Mutating a nanobody against a Blastococcus mobilis DUF4352 protein

The starting design is a 115-residue nanobody that rests against its target, a DUF4352 domain-containing protein from Blastococcus mobilis, using all three CDR loops and part of its framework.

Target sequence: MRRQALVTAVAALLLAGCGNDDGDAGTSPGAAASASDECVGYGCSDEQDADLLKREAEAYTASVTEPEGNFVEFPDGLKVTIVSLAVPDPEVFRQQADGEQPLVLTTRWENTSAEPIEFADYDTTNARLLSGPNGFQADHYAVGGPDTELPARLVPGTTFDYKIYYSVPDPSELELVFNPNPEVYLDFTFTDVETLL

Starting nanobody: QVQLQESGGGLVQPGGSLRLSCAASGSISSLNTVGWYRQPPGKQREWVATITRKGTPLYADSVKGRFAISRDNAKNTVYLQMNDLKPEDTAVYYCNARLGKVRSWGQGTQVTVSS

A model of the two together, with the target as the first chain:
């Protein structure tokens, strides 16, 4: 499940676990209610709890090695696909920190909704590439060139590519925490990103 | 979990060459990465080179152009060819393999570059 926030509709189902009466011994409504109906939240069996946790995890993270693991679709219909990760052309990217590897991430942004998406408050520096076993964040670099600026908006049914340049201290393990607008979205984490190289 | 064994370390003069090997107990073709780290005397371990599942070699800037990582999937072995060695390359070199959330480390092999 790569659609963010549709799993929070599952979280609303957690509240639905309140569907039973209290009763006497029912001082804890969750204990009795959850046994008979769609079970979300407290009072669920271990199997039902594990299933809920799996659905929530799938809403916020995916491995790029799995089918459909290379994109996220946000609730407003913004779909962002990880197209590639590559070593950039030296003529485009000449700076790097000592002991680090320059990488370029290409993303494809698509509006699957019926309404325009305005990018005035979007910040692509919130695409945080975590590197190595401890997940140290790679530095961003501003690079002039194609696909390095967000448009003002994305109209329905259209796409554009956006490139993000990083200086990576340890590319042996890469996770991308992606959230271009934290006031609107929750973080989505792509794992195993180094396998795209 | 894969077991790793490094070999090929030793004493070499500046400007010399060494080839390190990392033999794995199982298939390396499905691993996320296999690579080399080193720990210089009195310093923290640092990343040196990685080869990805697709076979892309990646290098720390300090070794780029002097070191070459490669692999032989049939022998389940990763190599680090080290050329034009310098005293600052003196370190214990560790092989590391990653599959998903699991990392495996070798025991390390000493490389000493001195006249």
């Amino acid at each position: 499940m790569r659609r963010q926030a549709l799993v929070t509709a599952v979280a609303a189902l957690l509240l639905a676990g309140c569907g039973n009466d209290d009763g006497d011994a029912g001082t804890s409504p969750g204990a009795a209610a959850s046994a008979s109906d769609e079970c979300v939240g407290y009072g669920c069996s271990d199997e039902q709890d594990a299933d809920l946790l799996k659905r929530e995890a799938e809403a916020y993270t995916a491995s790029v090695t799995e089918p459909e693991g290379n994109f996220v679709e946000f609730p407003d219909g913004l779909k962002v696909t990880i197209v590639s990760l590559a070593v950039p052309d030296p003529e485009v990217f000449r700076q790097q920190a000592d002991g680090e590897q320059p990488l370029v991430l290409t993303t494809r942004w698509e509006n699957t909704s019926a309404e325009p998406i305005e990018f005035a408050d979007y910040d692509t520096t919130n695409a945080r590439l975590l590197s190595g076993p401890n997940g140290f964040q790679a530095d961003h670099y501003a690079v002039g060139g194609p696909d390095t600026e967000l448009p003002a908006r994305l109209v329905p049914g259209t796409t554009f590519d956006y490139k993000i340049y990083y200086s990576v201290p340890d590319p042996s393990e890469l996770e991308l925490v992606f959230n271009p607008n934290p006031e609107v979205y929750l973080d989505f984490t792509f794992t195993d990103v180094e396998t795209l190289l | 979990q894969v077991q790793l064994q490094e070999s090929g370390g030793g004493l070499v003069q500046p400007g010399g060459s060494l080839r390190l090997s990392c033999a794995a107990s199982g298939s390396i073709s499905s691993l996320n990465t296999v690579g080399w780290y080193r720990q210089p005397p009195g310093k923290q371990r640092e990343w040196v080179a990685t080869i990805t599942r697709k076979g892309t070699p990646l290098y720390a800037d300090s070794v780029k152009g002097r070191f070459a990582i490669s692999r032989d999937n049939a022998k389940n072995t990763v190599y680090l060819q080290m050329n034009d060695l310098k005293p600052e390359d003196t370190a214990v070199y560790y092989c590391n393999a990653r599959l998903g959330k699991v990392r495996s480390w070798g025991q390390g092999t000493q490389v000493t570059v001195s006249s």

Residues are numbered sequentially along each chain, not by an antibody scheme. The binder's CDR1 meets target S172 and the stretch from D192 to T195, while CDR2 lies along L196 and L197 at the end of the target chain. Binder framework residues Y37 and W47 cover the target loop from D170 to S172, and CDR3 arginines pair with nearby acidic side chains. All structures and outcomes here are computed, so every change in binding is a prediction rather than a measurement.

Does the mutant with L58→F and R98→K bind the target less well than the starting design? No, it is predicted to bind better. In CDR2, L58 touches target Q101 and P171, and the larger phenylalanine also reaches the nonpolar V87, L103 and L197. In CDR3, R98 forms salt bridges with target E173, D192 and E194, whereas lysine keeps only the bridge to D192. The binder shifts, and its N32 and T33 lose hydrogen bonds. Fuller hydrophobic packing may offset these losses, but neither mutation can be credited alone. Both carry forward into the incumbent, the best design so far, on which each new mutant is built.

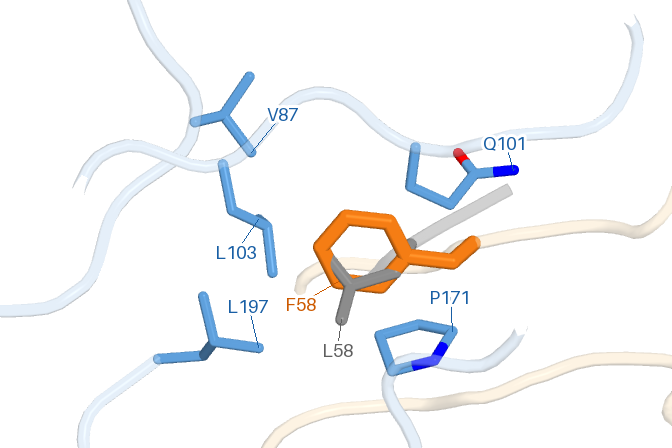
Binder L58→F beside target V87, Q101, L103, P171 and L197, with the old side chain gray, the new one orange and target residues blue. Only one of the repeated predictions is pictured each time, with dashes for its possible hydrogen bonds; some don't hold up in repeat predictions, and the text doesn't count them.

Is binding enhanced by V34→M with T50→I? No, predicted binding is greatly diminished. V34 in CDR1 only grazes target S172, while T50 in CDR2 hydrogen-bonds to it and rests against target P171. The mutant cannot be placed reliably, so its contacts are unknown. Isoleucine lacks threonine's hydroxyl and needs more room, which may suit this polar spot poorly.

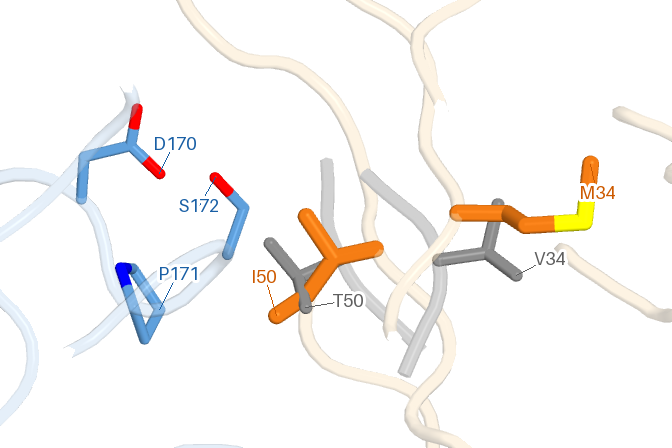
Binder T50→I and V34→M with target D170, P171 and S172.

How do N32→D and G35→P alter the interaction? They sharply weaken the modelled interaction, leaving no dependable bound structure. In the incumbent's CDR1, N32 lies against target T195 and G35 brushes target S172. Aspartate brings negative charge toward an acidic surface, and proline restricts the backbone, so either could be responsible.

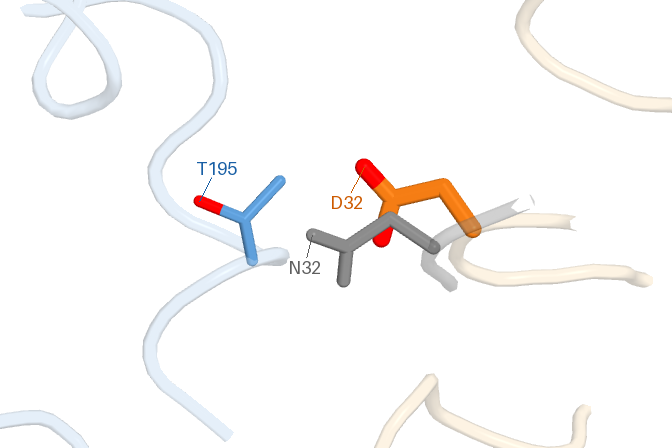
Binder N32→D with target T195.

After N32→T and T50→M, does the nanobody bind more or less avidly? Much less avidly, the prediction suggests. Position 32 loses its contact with target T195. M50 still lies against target P171 and S172 but lacks threonine's hydrogen bond to the serine. Elsewhere, binder Y37 gains a hydrogen bond to target S172, while binder T33 loses its packing there. The rearrangement apparently fails to make up for what is lost.

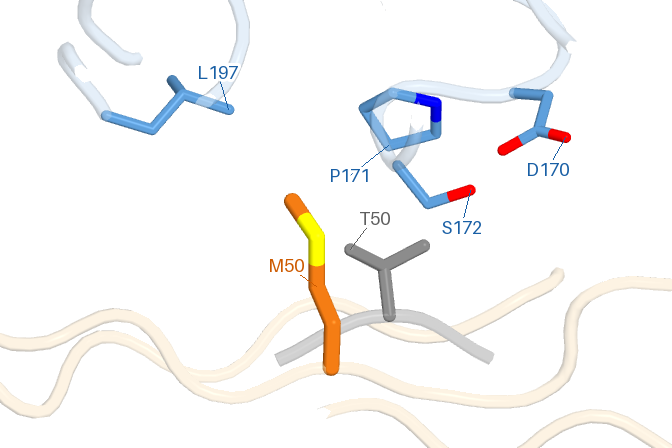
Binder T50→M with target D170, P171, S172 and L197.

Does the mutant with K54→R and F58→N bind less well than the incumbent? Yes, it is predicted to bind far less well, and its position on the target is uncertain. Beforehand, K54 in CDR2 hardly reaches target L197, while F58 covers the patch around target V87, L103 and P171. A polar asparagine is plausibly a poor match for that largely greasy surface.

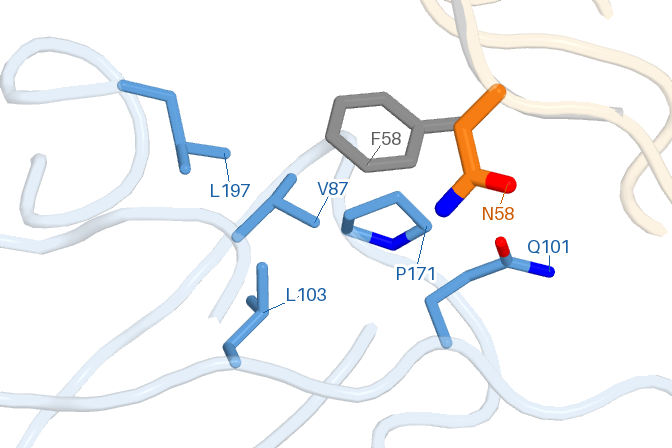
Binder F58→N, laid onto the earlier design's pose, with target V87, Q101, L103, P171 and L197.

Is binding enhanced by T33→S with P57→E? Yes, predicted binding is enhanced. T33 in CDR1 leans on target S172 and E194, whereas the smaller serine hydrogen-bonds to the S172 backbone. Binder N32 also regains its hydrogen bonds to target D192 and E194, although binder T50 loses its bond to S172. Dropping a methyl group may let CDR1 settle more comfortably. Position 57 in CDR2 makes no lasting contact before or after, but could act indirectly. Both mutations join the incumbent.

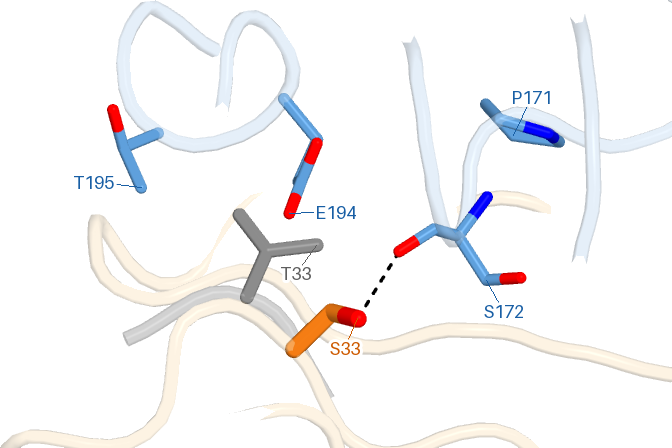
Binder T33→S with target P171, S172, E194 and T195.

What do S33→Q and G100→Y do to the interaction? They greatly diminish it in the prediction, and no convincing complex emerges. S33 sits directly against the backbone of target S172, and G100 in CDR3 just skims target D192. Both replacements are much larger, so crowding at either site is a reasonable guess.

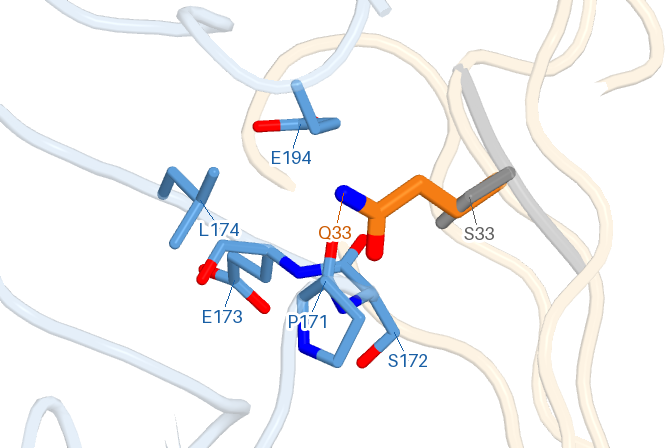
Binder S33→Q, laid onto the earlier design's pose, with target P171, S172, E173, L174 and E194.

After F58→L and R103→S, does the nanobody bind more or less avidly? Far less avidly, by the computed result, with no reliable placement. Leucine offers less surface than phenylalanine to the patch around target P171. Serine cannot reproduce the salt bridge from R103 in CDR3 to target E173, a loss that may matter on so acidic a surface.

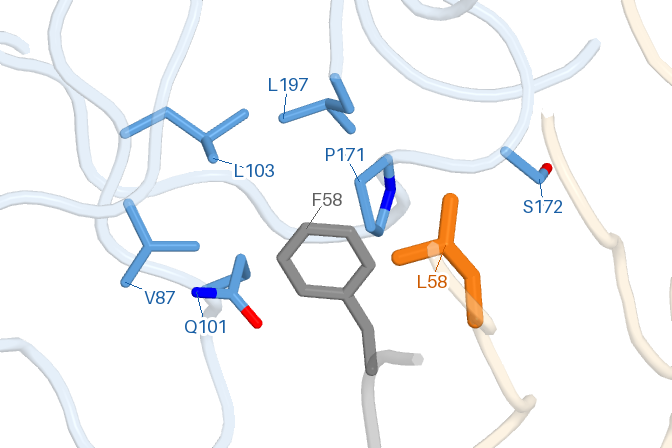
Binder F58→L with target V87, Q101, L103, P171 and L197.

Does the mutant with T52→F and R103→L bind less well than the incumbent? Yes, it is expected to bind far less well. In the incumbent, T52 in CDR2 hydrogen-bonds to the backbone of target L197, and R103 pairs with target E173. The mutant yields no trustworthy structure to inspect, but neither hydrophobic side chain could supply those polar interactions.

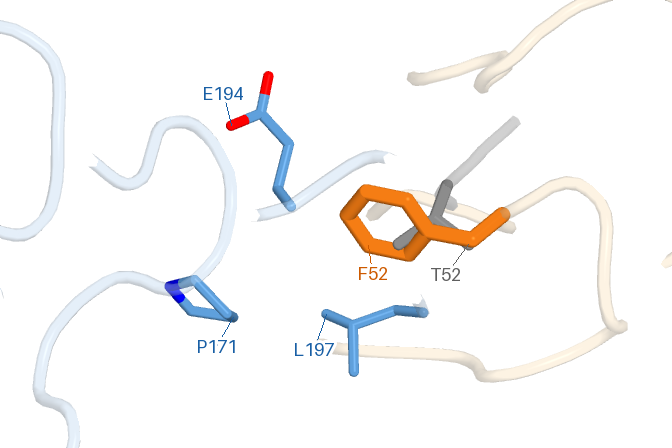
Binder T52→F with target P171, E194 and L197.

Is binding enhanced by N32→E with K54→V? No, modelled binding drops steeply, and the bound arrangement is unresolved. N32 hydrogen-bonds to target D192 and E194, which would probably repel a glutamate. K54 reaches along target L196 and L197 and bonds to the L196 backbone, a role that short, nonpolar valine is unlikely to fill.

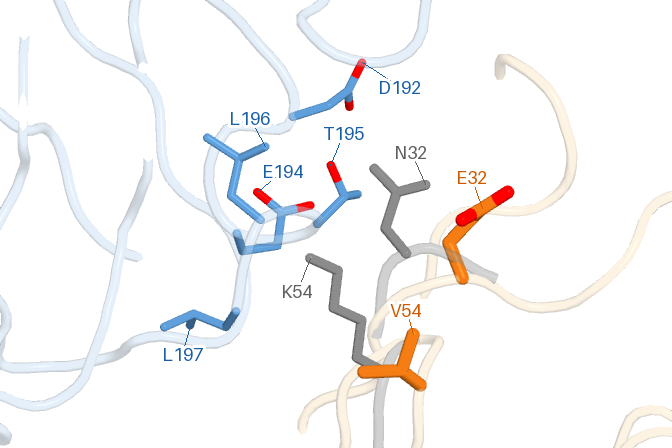
Binder N32→E and K54→V with target D192, E194, T195, L196 and L197.

How do R53→I and K54→R alter the interaction? They enhance the predicted interaction. R53 in CDR2 makes only glancing contact with target T65 and T195, whereas isoleucine settles against T195. R54 keeps lysine's contacts with target L196 and L197 and adds a hydrogen bond to the T195 backbone. Arginine's broad, hydrogen-donating tip may suit these neighbouring backbone groups, though its share of the gain cannot be separated from isoleucine's. Both mutations carry forward.

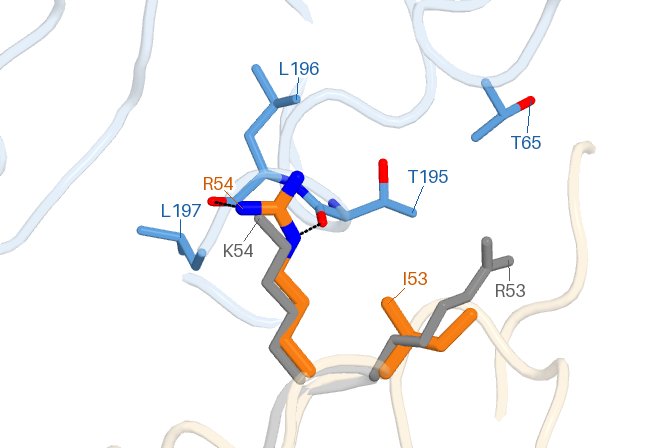
Binder R53→I and K54→R with target T65, T195, L196 and L197.

After F58→L and R103→S are made in this updated incumbent, does it bind more or less avidly? Much less avidly, the prediction again suggests, with no credible docking. The mutations remove the ring that covers target V87 and L103 and the charge that pairs with target E173. The new residues at binder positions 53 and 54 evidently do not compensate.

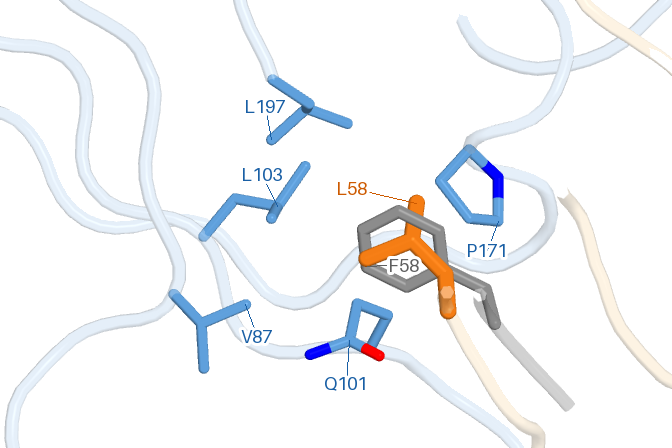
Binder F58→L with target V87, Q101, L103, P171 and L197.

Does the mutant with N32→S and F58→I bind less well than the incumbent? Yes, computed binding is far weaker, and the mutant's contacts cannot be established. Serine may be too short to replace asparagine's hydrogen bonds to target D192 and E194. Isoleucine stays hydrophobic but branches close to the backbone, and may fit the patch around target P171 awkwardly.

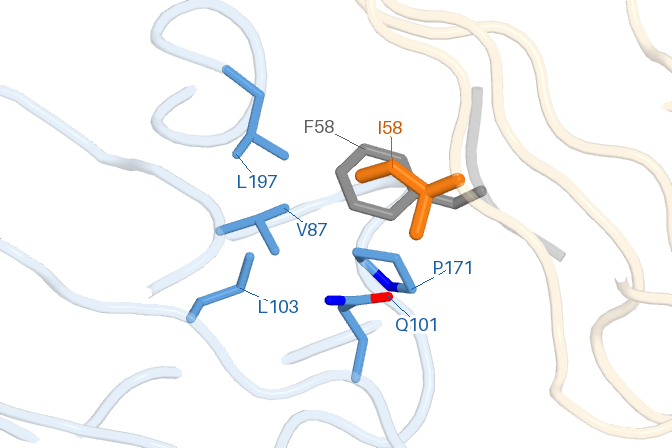
Binder F58→I with target V87, Q101, L103, P171 and L197.

Is binding enhanced by T56→W with R103→F? No, it is predicted to be greatly diminished. In CDR2, position 56 exchanges a hydrogen bond to the backbone of target L197 for packing against V87 and L197. F103 still touches target E173 but cannot form arginine's salt bridge. Aromatic bulk appears to be a poor substitute for polar pairing at one or both sites.

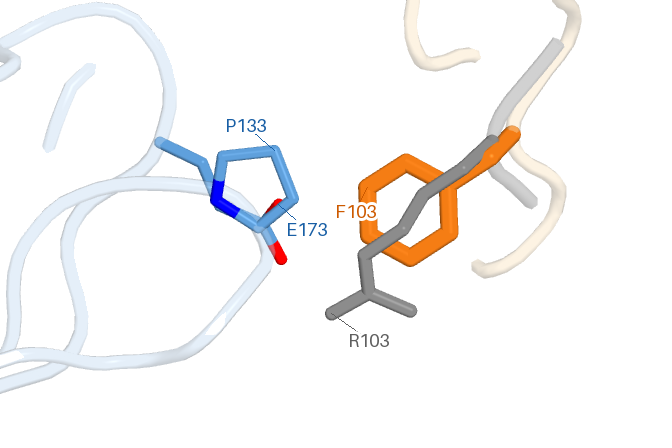
Binder R103→F with target P133 and E173.

What do N32→R and Y59→F do to the interaction? They weaken it greatly in the model. R32 forms a salt bridge with target D192 and touches T65, but gives up asparagine's hydrogen bonds to D192 and E194. Position 59 in CDR2 loses its backbone hydrogen bond to target Q101, and binder S33 and Y37 lose their bonds to target S172. A complementary charge seems insufficient when the surrounding fit is disturbed.

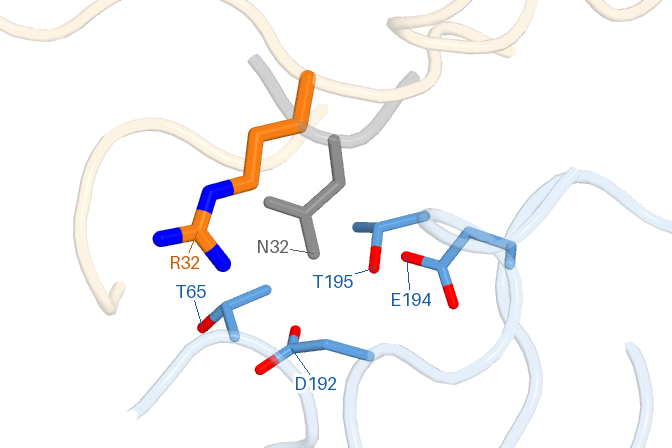
Binder N32→R with target T65, D192, E194 and T195.

After F58→L and Y59→T, does the nanobody bind more or less avidly? Apparently neither, as predicted binding is about the same, and the incumbent stays. L58 retains only the contact with target P171, and T59 scarcely reaches target Q101, losing the backbone hydrogen bond. These thinner contacts do not explain the result. Since leucine can be tolerated at 58, R103→S becomes the likelier cause of the earlier losses with F58→L, unless T59 compensates here.

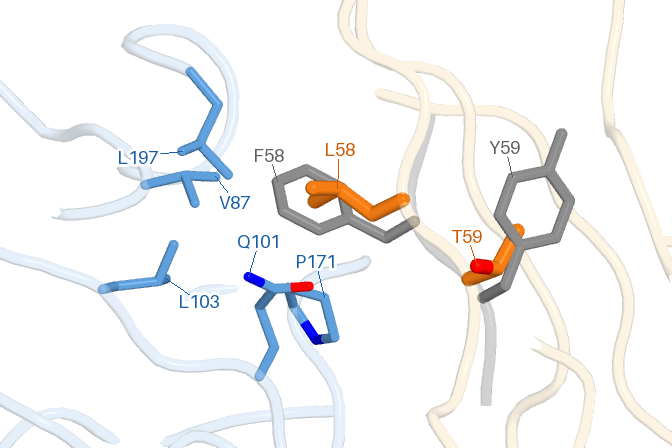
Binder F58→L and Y59→T with target V87, Q101, L103, P171 and L197.

Does the mutant with I53→A and G100→A bind less well than the incumbent? Yes, it is predicted to bind less well. Alanine at 53 loses isoleucine's contact with target T195, while position 100 only brushes target D192 either way. The lost packing is the more visible explanation, although replacing glycine could also constrain CDR3.

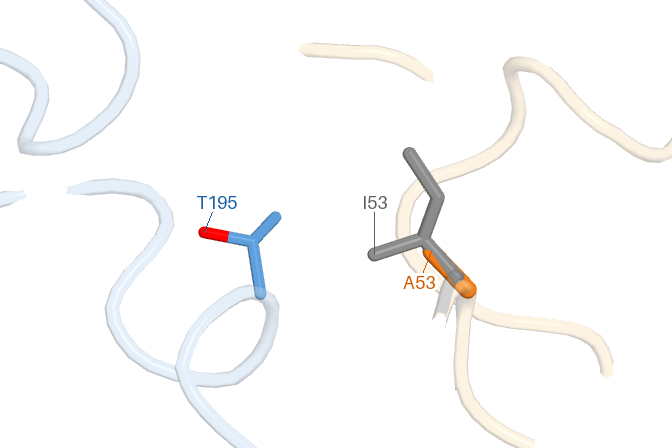
Binder I53→A with target T195.

The best design overall carries T33→S, R53→I, K54→R, P57→E, L58→F and R98→K. It is predicted to bind far better than the starting design, and its interface is modelled with confidence.

Final nanobody: QVQLQESGGGLVQPGGSLRLSCAASGSISSLNSVGWYRQPPGKQREWVATITIRGTEFYADSVKGRFAISRDNAKNTVYLQMNDLKPEDTAVYYCNAKLGKVRSWGQGTQVTVSS

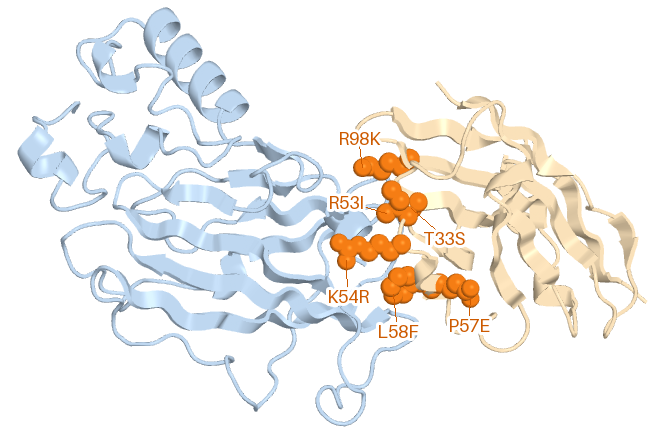
The whole final complex, with the target pale blue, the binder pale orange and side chains that differ from the start as orange spheres.

Against this target, the predictions favor well-placed polar and positive groups facing its acidic E173, D192 and E194. In the binder, that means asparagine at 32, lysine at 98 and arginine at 103. Around target D170 to S172, they favor small hydroxyl-bearing residues at binder positions 33 and 50, alongside framework Y37 and W47, which remain untested. Along target T195 to L197, they favor backbone hydrogen bonds from binder T52, R54 and T56, with I53 supplying packing. At binder position 58, phenylalanine covers the hydrophobic patch most fully, though leucine can serve alongside T59.

The changes to avoid, by these predictions, are replacing binder N32, removing the charge at 103, putting bulky side chains at 33, 50, 52 or 56, and making 58 polar. Because every mutant changes a pair of residues, each of these single-position preferences remains an inference.